# Mutations in a minibinder against a YabP/YqfC family sporulation protein

The target is a YabP/YqfC family sporulation protein from Bacillota.

Target sequence: MNRFEDSDILTKTAELLDLPMDVVAGLPNLELLGDRQLFLSHHQGILSYSDTAIDVNCGALLVRVRGRGLQLLSMTGDEMRIGGTIEGIELTR

Starting binder: SPPVKVTILDVRLKSADGKNEANVRFTIIQTDDKVVVELEKKGPLDSDIKQQIARIAEAILKDPEAFTNEALQ

Here is the predicted structure of the unmutated complex.
């Protein structure tokens, strides 16, 4: 069990997000498991996250995942996995 | 291969208006090559709490040691 208090987590989060992140440029790869999961690579972070939409910065492209019950299942510095009911994906330059 | 280090953070998050609260588990899996953050929620989450989850996950990925050392001392 970690000894973090909830306020310490939020404070550390704010401090770390002020630091620049080095990312490898590239177009995202997207893999769907039916309409239930999306695997996405080469992201540069999450711009917004709601039950019906997740907006992912992929550099040259903005990837918007639309659906119901959307949730972030896992994430690395390059990859993420999104669950829920996926109803559409929009790619915007 | 099994993970090198696994850390579990259970975090209580509140919406900006204070009306909603959720407990979210972040499981941090650190290997020699990468860090994975896996997420579990307990109960429904509004968008405000979801945004906080995204920010915390991104912060963990920027510096996982800030969240995983007992010695945070």
């Amino acid at each position: 069990m970690n000894r973090f208090e909830d306020s310490d987590i939020l404070t550390k989060t704010a401090e770390l997000l002020d630091l620049p992140m080095d990312v490898v440029a590239g177009l995202p790869n997207l893999e769907l498991l039916g309409d239930r999961q999306l695997f996405l690579s080469h992201h540069q972070g999450i711009l917004s996250y709601s039950d019906t939409a997740i907006d992912v910065n992929c550099g040259a492209l903005l990837v918007r995942v639309r659906g119901r019950g959307l949730q972030l299942l896992s994430m690395t510095g390059d990859e993420m996995r999104i669950g829920g009911t996926i109803e559409g994906i929009e790619l915007t330059r | 291969s099994p993970p090198v280090k696994v850390t579990i953070l259970d975090v209580r998050l509140k919406s900006a208006d204070g009306k909603n609260e959720a407990n979210v588990r972040f499981t941090i899996i650190q290997t020699d090559d990468k860090v994975v953050v896996e997420l579990e929620k307990k109960g429904p989450l509004d968008s405000d709490i979801k945004q906080q989850i995204a920010r915390i996950a991104e912060a963990i990925l920027k510096d996982p040691e800030a969240f995983t050392n007992e010695a945070l001392q």

All structures and binding outcomes here are predictions from modeled interfaces, not measurements.

1. What are L9Y and K50N likely to do to binding? Likely enhance it, so this becomes the working design. In the binder's helix, K50 touches target Y49 and S50, pairs with D51 and hydrogen-bonds to L70's backbone; the shorter N50 keeps only Y49. In the first strand, position 9 leaves target F4. The pose shifts, giving up target I9 and L17 while gaining contact with L73, S74 and, through binder L45, D51. This reseating may explain the gain.

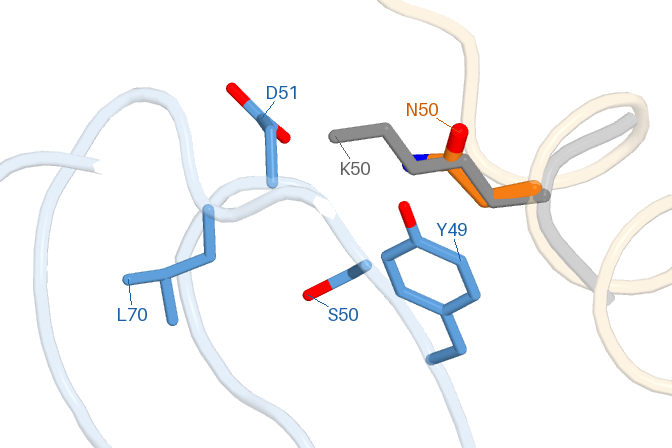
K50N beside target Y49, S50, D51 and L70, with the old side chain gray, the new one orange and the target blue. Dashes in these pictures mark polar contacts in a single prediction; the discussion ignores those that don't recur across predictions.

2. Do E38A and S47G damage binding? They do; predicted binding suffers. Third-strand position 38 only grazes target L73 and S74 either way, while helix position 47 loses its faint touch on target S50. Binder L39 also stops packing against target L73. Glycine may loosen the helix, and alanine the strand.

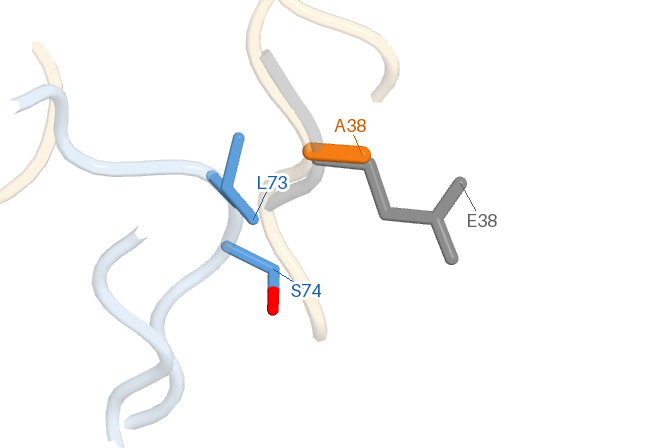
E38A near target L73 and S74.

3. Would L39I and L45R leave the binder binding any differently? Yes, more strongly in the model, and both are kept. I39, a branched residue suited to strands, retains the packing on target L72 and the backbone bond to L73, though it packs less widely than leucine. In the loop, R45 adds a salt bridge to target D51, which leucine could only lean against. That charge pairing plausibly helps.

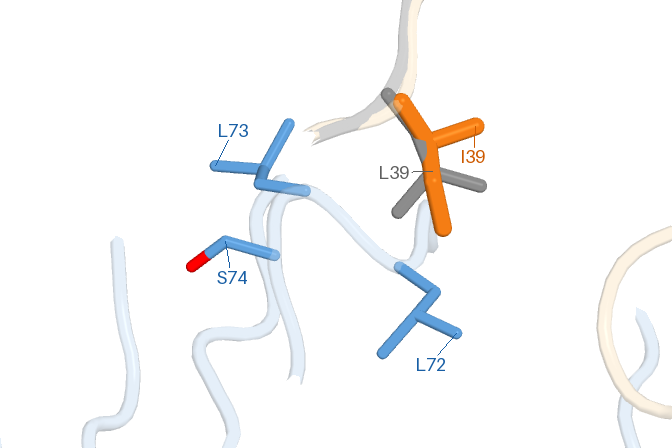
L39I beside target L72, L73 and S74.

4. What are V37W and A54V likely to do to binding? Likely diminish it sharply. Strand residue V37 pairs backbones with target M75, and helix residue A54 sits against target I46 and Y49. The mutant has no reliable pose, perhaps because both replacements need more room.

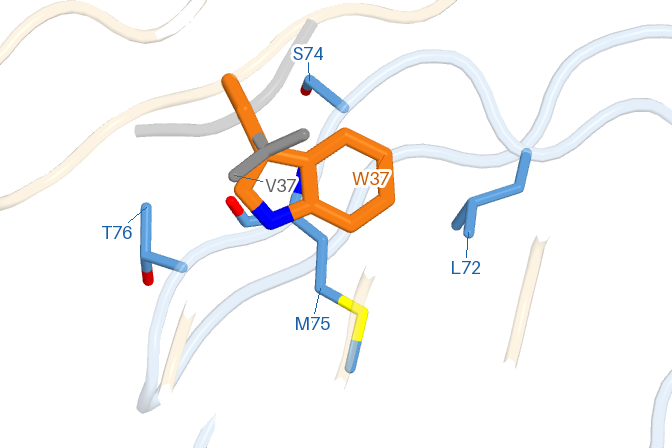
V37W laid onto the earlier pose, near target L72, S74, M75 and T76.

5. Do S47T and Q51N damage binding? They don't; predicted binding improves, and both join the working design. Threonine's extra methyl group seems to turn a glancing touch into packing on target S50. Further along the helix, Q51 rests on target S48, whereas the shorter N51 hydrogen-bonds to Y49's backbone. Either could contribute.

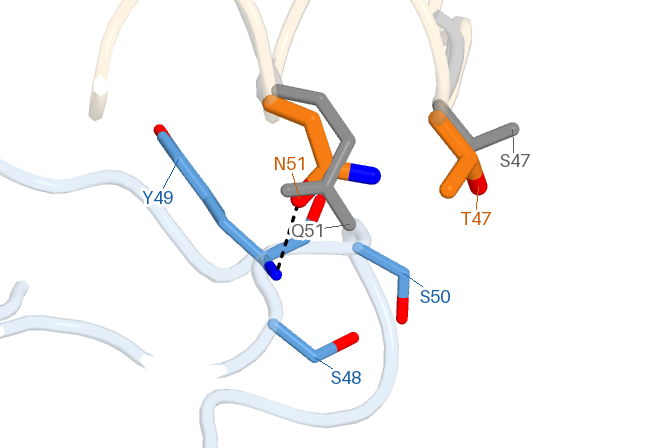
S47T and Q51N beside target S48, Y49 and S50.

6. Would R55E and E58N leave the binder binding any differently? Yes, more weakly, by prediction. Both original helix residues hydrogen-bond to the backbone of target I46, and E58 also lies against M75. Neither replacement holds a steady contact, possibly because each is shorter.

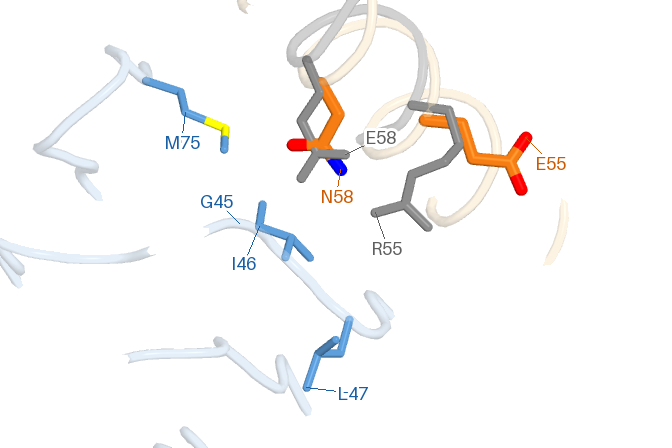
R55E and E58N near target G45, I46, L47 and M75.

7. What are E38P and I39L likely to do to binding? Likely diminish it. Position 38 still brushes target L73 and S74, and L39 keeps isoleucine's contacts with L72 and L73, so contacts don't explain the loss. Proline, lacking a backbone NH, may unsettle the strand.

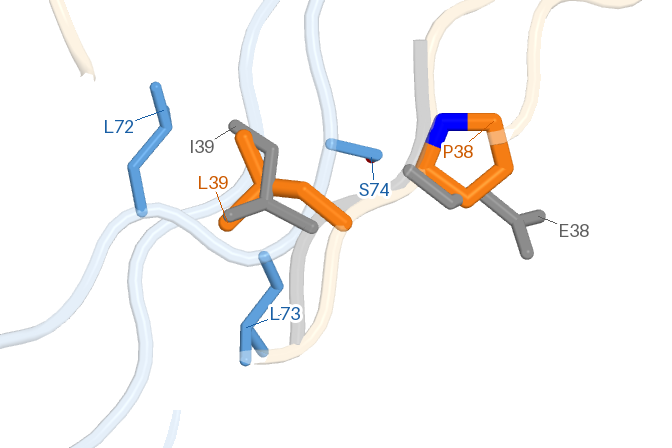
E38P and I39L beside target L72, L73 and S74.

8. Do N50I and I53T damage binding? They do; predicted binding suffers badly. N50 and I53 both pack from the helix against target Y49, and the mutant finds no dependable pose. Branching at 50 or added polarity at 53 may disturb the fit around that ring.

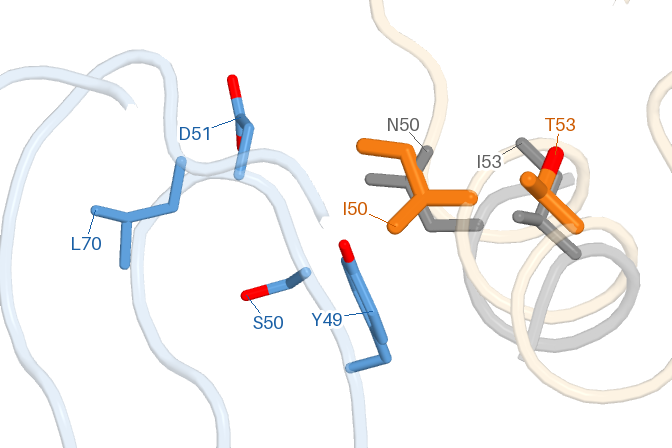
N50I and I53T near target Y49, S50, D51 and L70.

9. Would S1P and E58Q leave the binder binding any differently? No, essentially no differently in the model, and neither is kept. Position 1 makes no lasting contact either way. Q58 preserves the bond to target I46's backbone and the packing on M75, and also packs on I46, while binder R55 loses its bond there. Length seems to matter more than charge at 58.

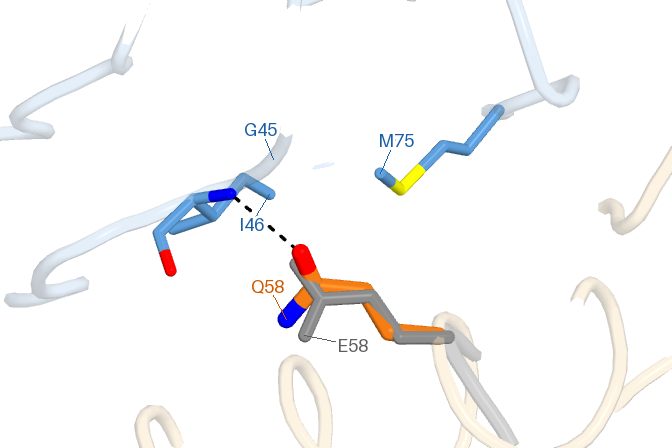
E58Q beside target G45, I46 and M75.

10. What are K34T and I39Y likely to do to binding? Likely diminish it greatly, with no trustworthy pose remaining. Threonine cannot reproduce the salt bridge from loop residue K34 to target E79, and tyrosine may be too bulky where I39 meets target L72.

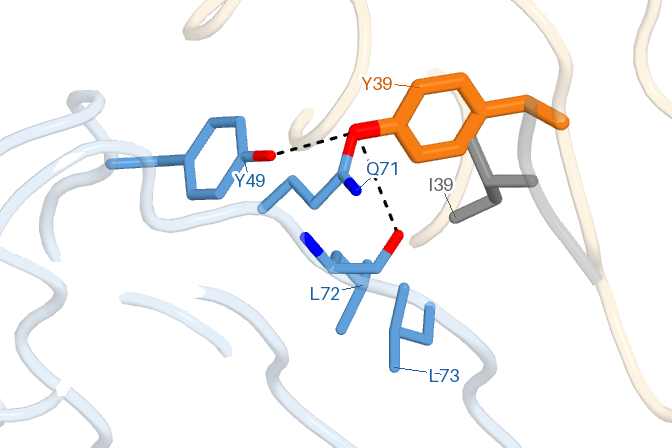
I39Y near target Y49, Q71, L72 and L73.

11. Do V37A and A54Q damage binding? They do; predicted binding falls steeply. A37 keeps the backbone pairing with target M75. Q54 gains a hydrogen bond to target I46's backbone but leaves Y49, and binder T47, N51 and R55 lose their holds on target S50, Y49 and I46. The longer side chain may push the helix away.

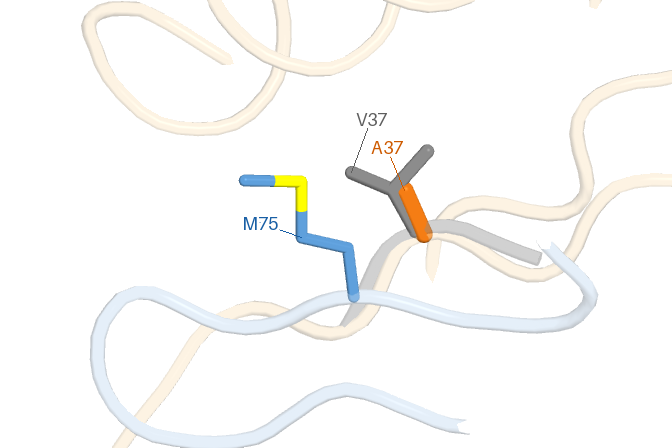
V37A beside target M75.

12. Would V36S and A54V leave the binder binding any differently? Yes, far more weakly, by prediction. Strand position 36 still meets target T76, and V54 still meets I46 and Y49. However, binder T47, N51 and I53 lose contact with target S50 and Y49. Added bulk at 54 may again displace the helix, though serine could also weaken the strand.

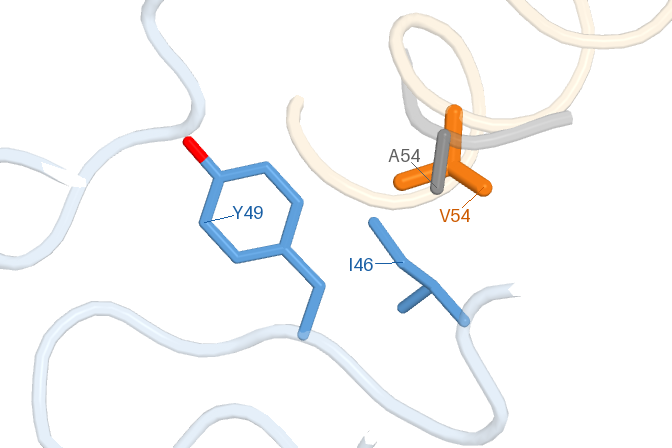
A54V beside target I46 and Y49.

13. What are A54N and L61F likely to do to binding? Likely diminish it severely. Both enlarge helix residues already touching the target, A54 at I46 and Y49 and L61 at M75 and T76. No credible pose emerges, which would fit crowding at either spot.

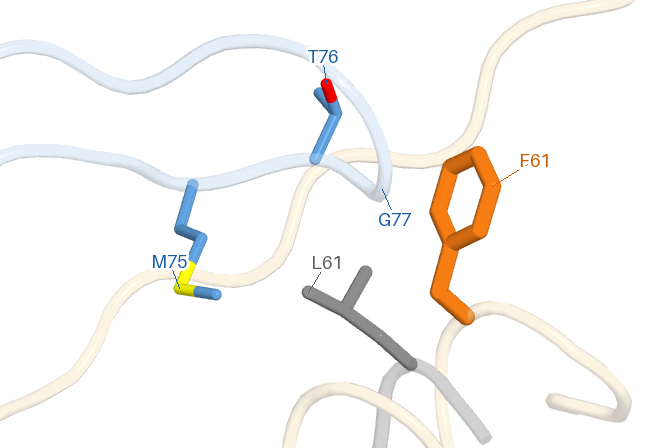
L61F near target M75, T76 and G77.

14. Do V35I and I53V damage binding? They don't; predicted binding is about the same, and the working design stands. Strand position 35 only skims target M75, T76 and G77 with either residue. V53 still packs on target Y49, although binder A54 no longer does. These modest hydrophobic swaps appear tolerated.

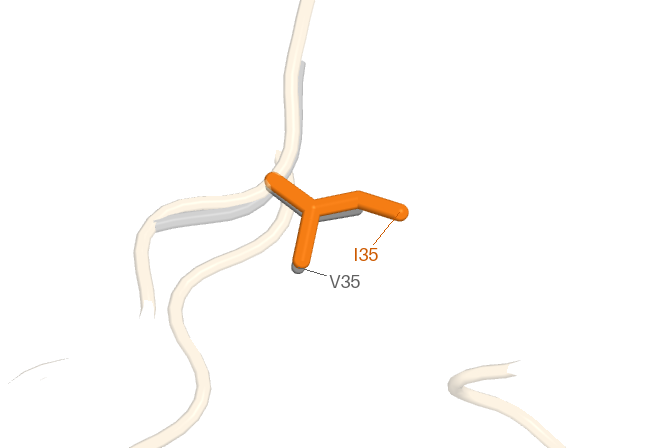
V35I, with no target residue close enough to be drawn.

15. Would R45Y and I53N leave the binder binding any differently? Yes, more weakly in the model. Y45 trades the salt bridge with target D51 for packing on G69 and a bond to L70's backbone. Polar N53 leaves target Y49, and binder N51 swaps its hydrogen bond there for packing. New contacts from binder T47 to target Y49 and D51 apparently cannot compensate.

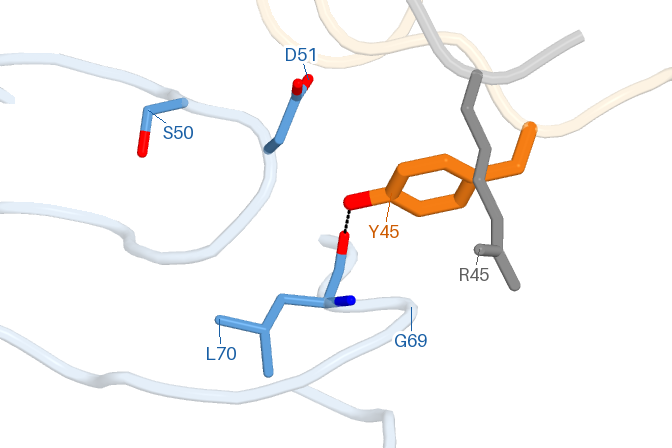
R45Y near target S50, D51, G69 and L70.

16. What are N50V and A57I likely to do to binding? Likely diminish it sharply, and the pose becomes uncertain. V50 puts a branched side chain where asparagine meets target Y49, as isoleucine did in design 8. I57 adds bulk where alanine just grazes target M75. Either might disrupt the helix's fit.

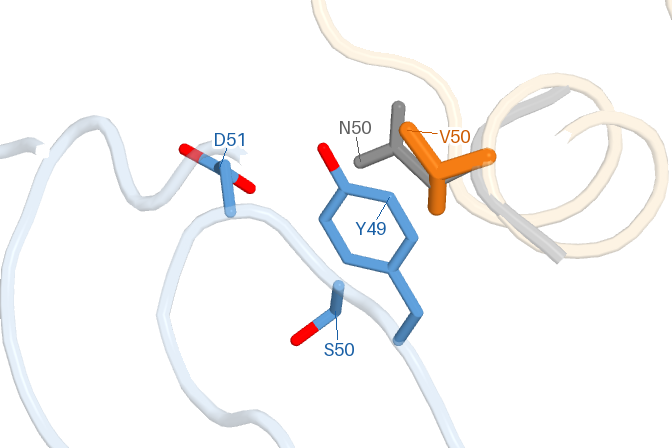
N50V laid onto the earlier pose, near target Y49, S50 and D51.

17. Do V37F and I39M damage binding? They do; predicted binding suffers heavily. F37 retains the backbone pairing with target M75, but M39 loses its bond to L73 and its packing on L72. Binder E38 gains target S74 while E58 leaves M75. The ring at 37 or the flexible chain at 39 may distort the strand pairing.

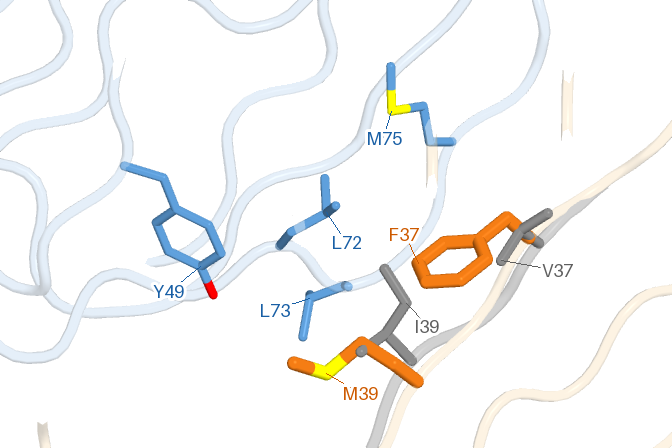
V37F and I39M near target Y49, L72, L73 and M75.

18. Would T47I and N51L leave the binder binding any differently? Yes, more weakly, by prediction. I47 still packs on target S50, but leucine's side chain cannot make N51's hydrogen bond to Y49's backbone. Binder I53 and A54 also lose target Y49, suggesting that the bond helps seat the helix.

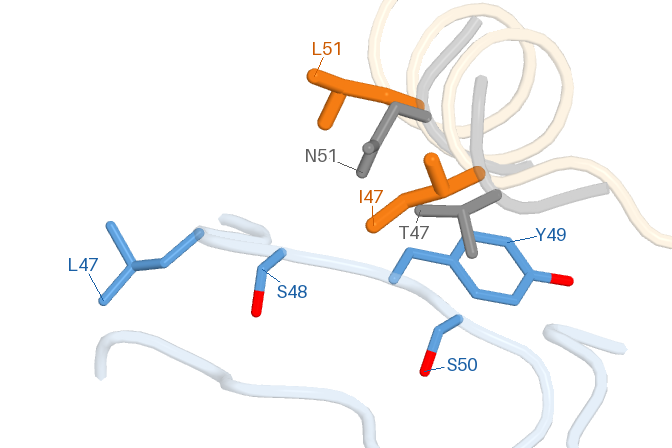
T47I and N51L near target L47, S48, Y49 and S50.

The best overall is design 5, which carries L9Y, L39I, L45R, S47T, K50N and Q51N. It has a confidently modeled interface and is predicted to bind far better than the starting binder.

Final binder: SPPVKVTIYDVRLKSADGKNEANVRFTIIQTDDKVVVEIEKKGPRDTDINNQIARIAEAILKDPEAFTNEALQ

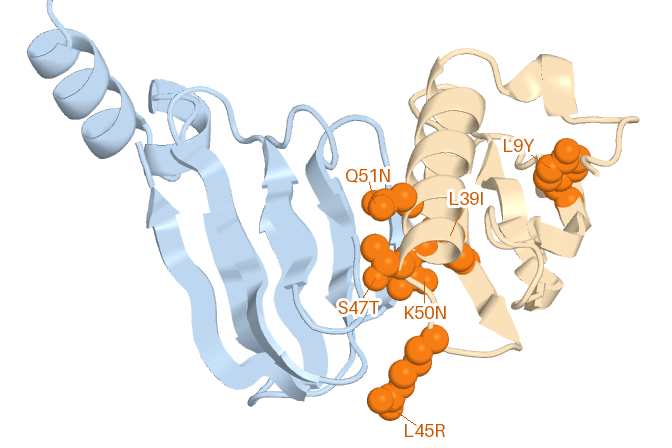
The final complex, with the target pale blue, the binder pale orange and the side chains that differ from the start as orange spheres.

The predictions favor a binder strand that pairs with target L73 and M75 through compact, branched V37 and I39, with V36 against target T76. They also favor positive loop residues, K34 and R45, opposite target E79 and D51. Along the helix, they favor T47 against target S50, then N50, a hydrogen-bonding N51 and isoleucine or valine at 53 around target Y49. Position 54 appears best left small, with glutamate or glutamine at 58 reaching target I46 and M75, and L61 covering M75 and T76.

The changes to avoid are enlarging A54, aromatic rings at 37 or 39, branched hydrophobic residues at 50, polar residues at 53 and proline in the pairing strand. Because every design changes two positions, these preferences are inferences, best supported where a pattern recurs, as at 54.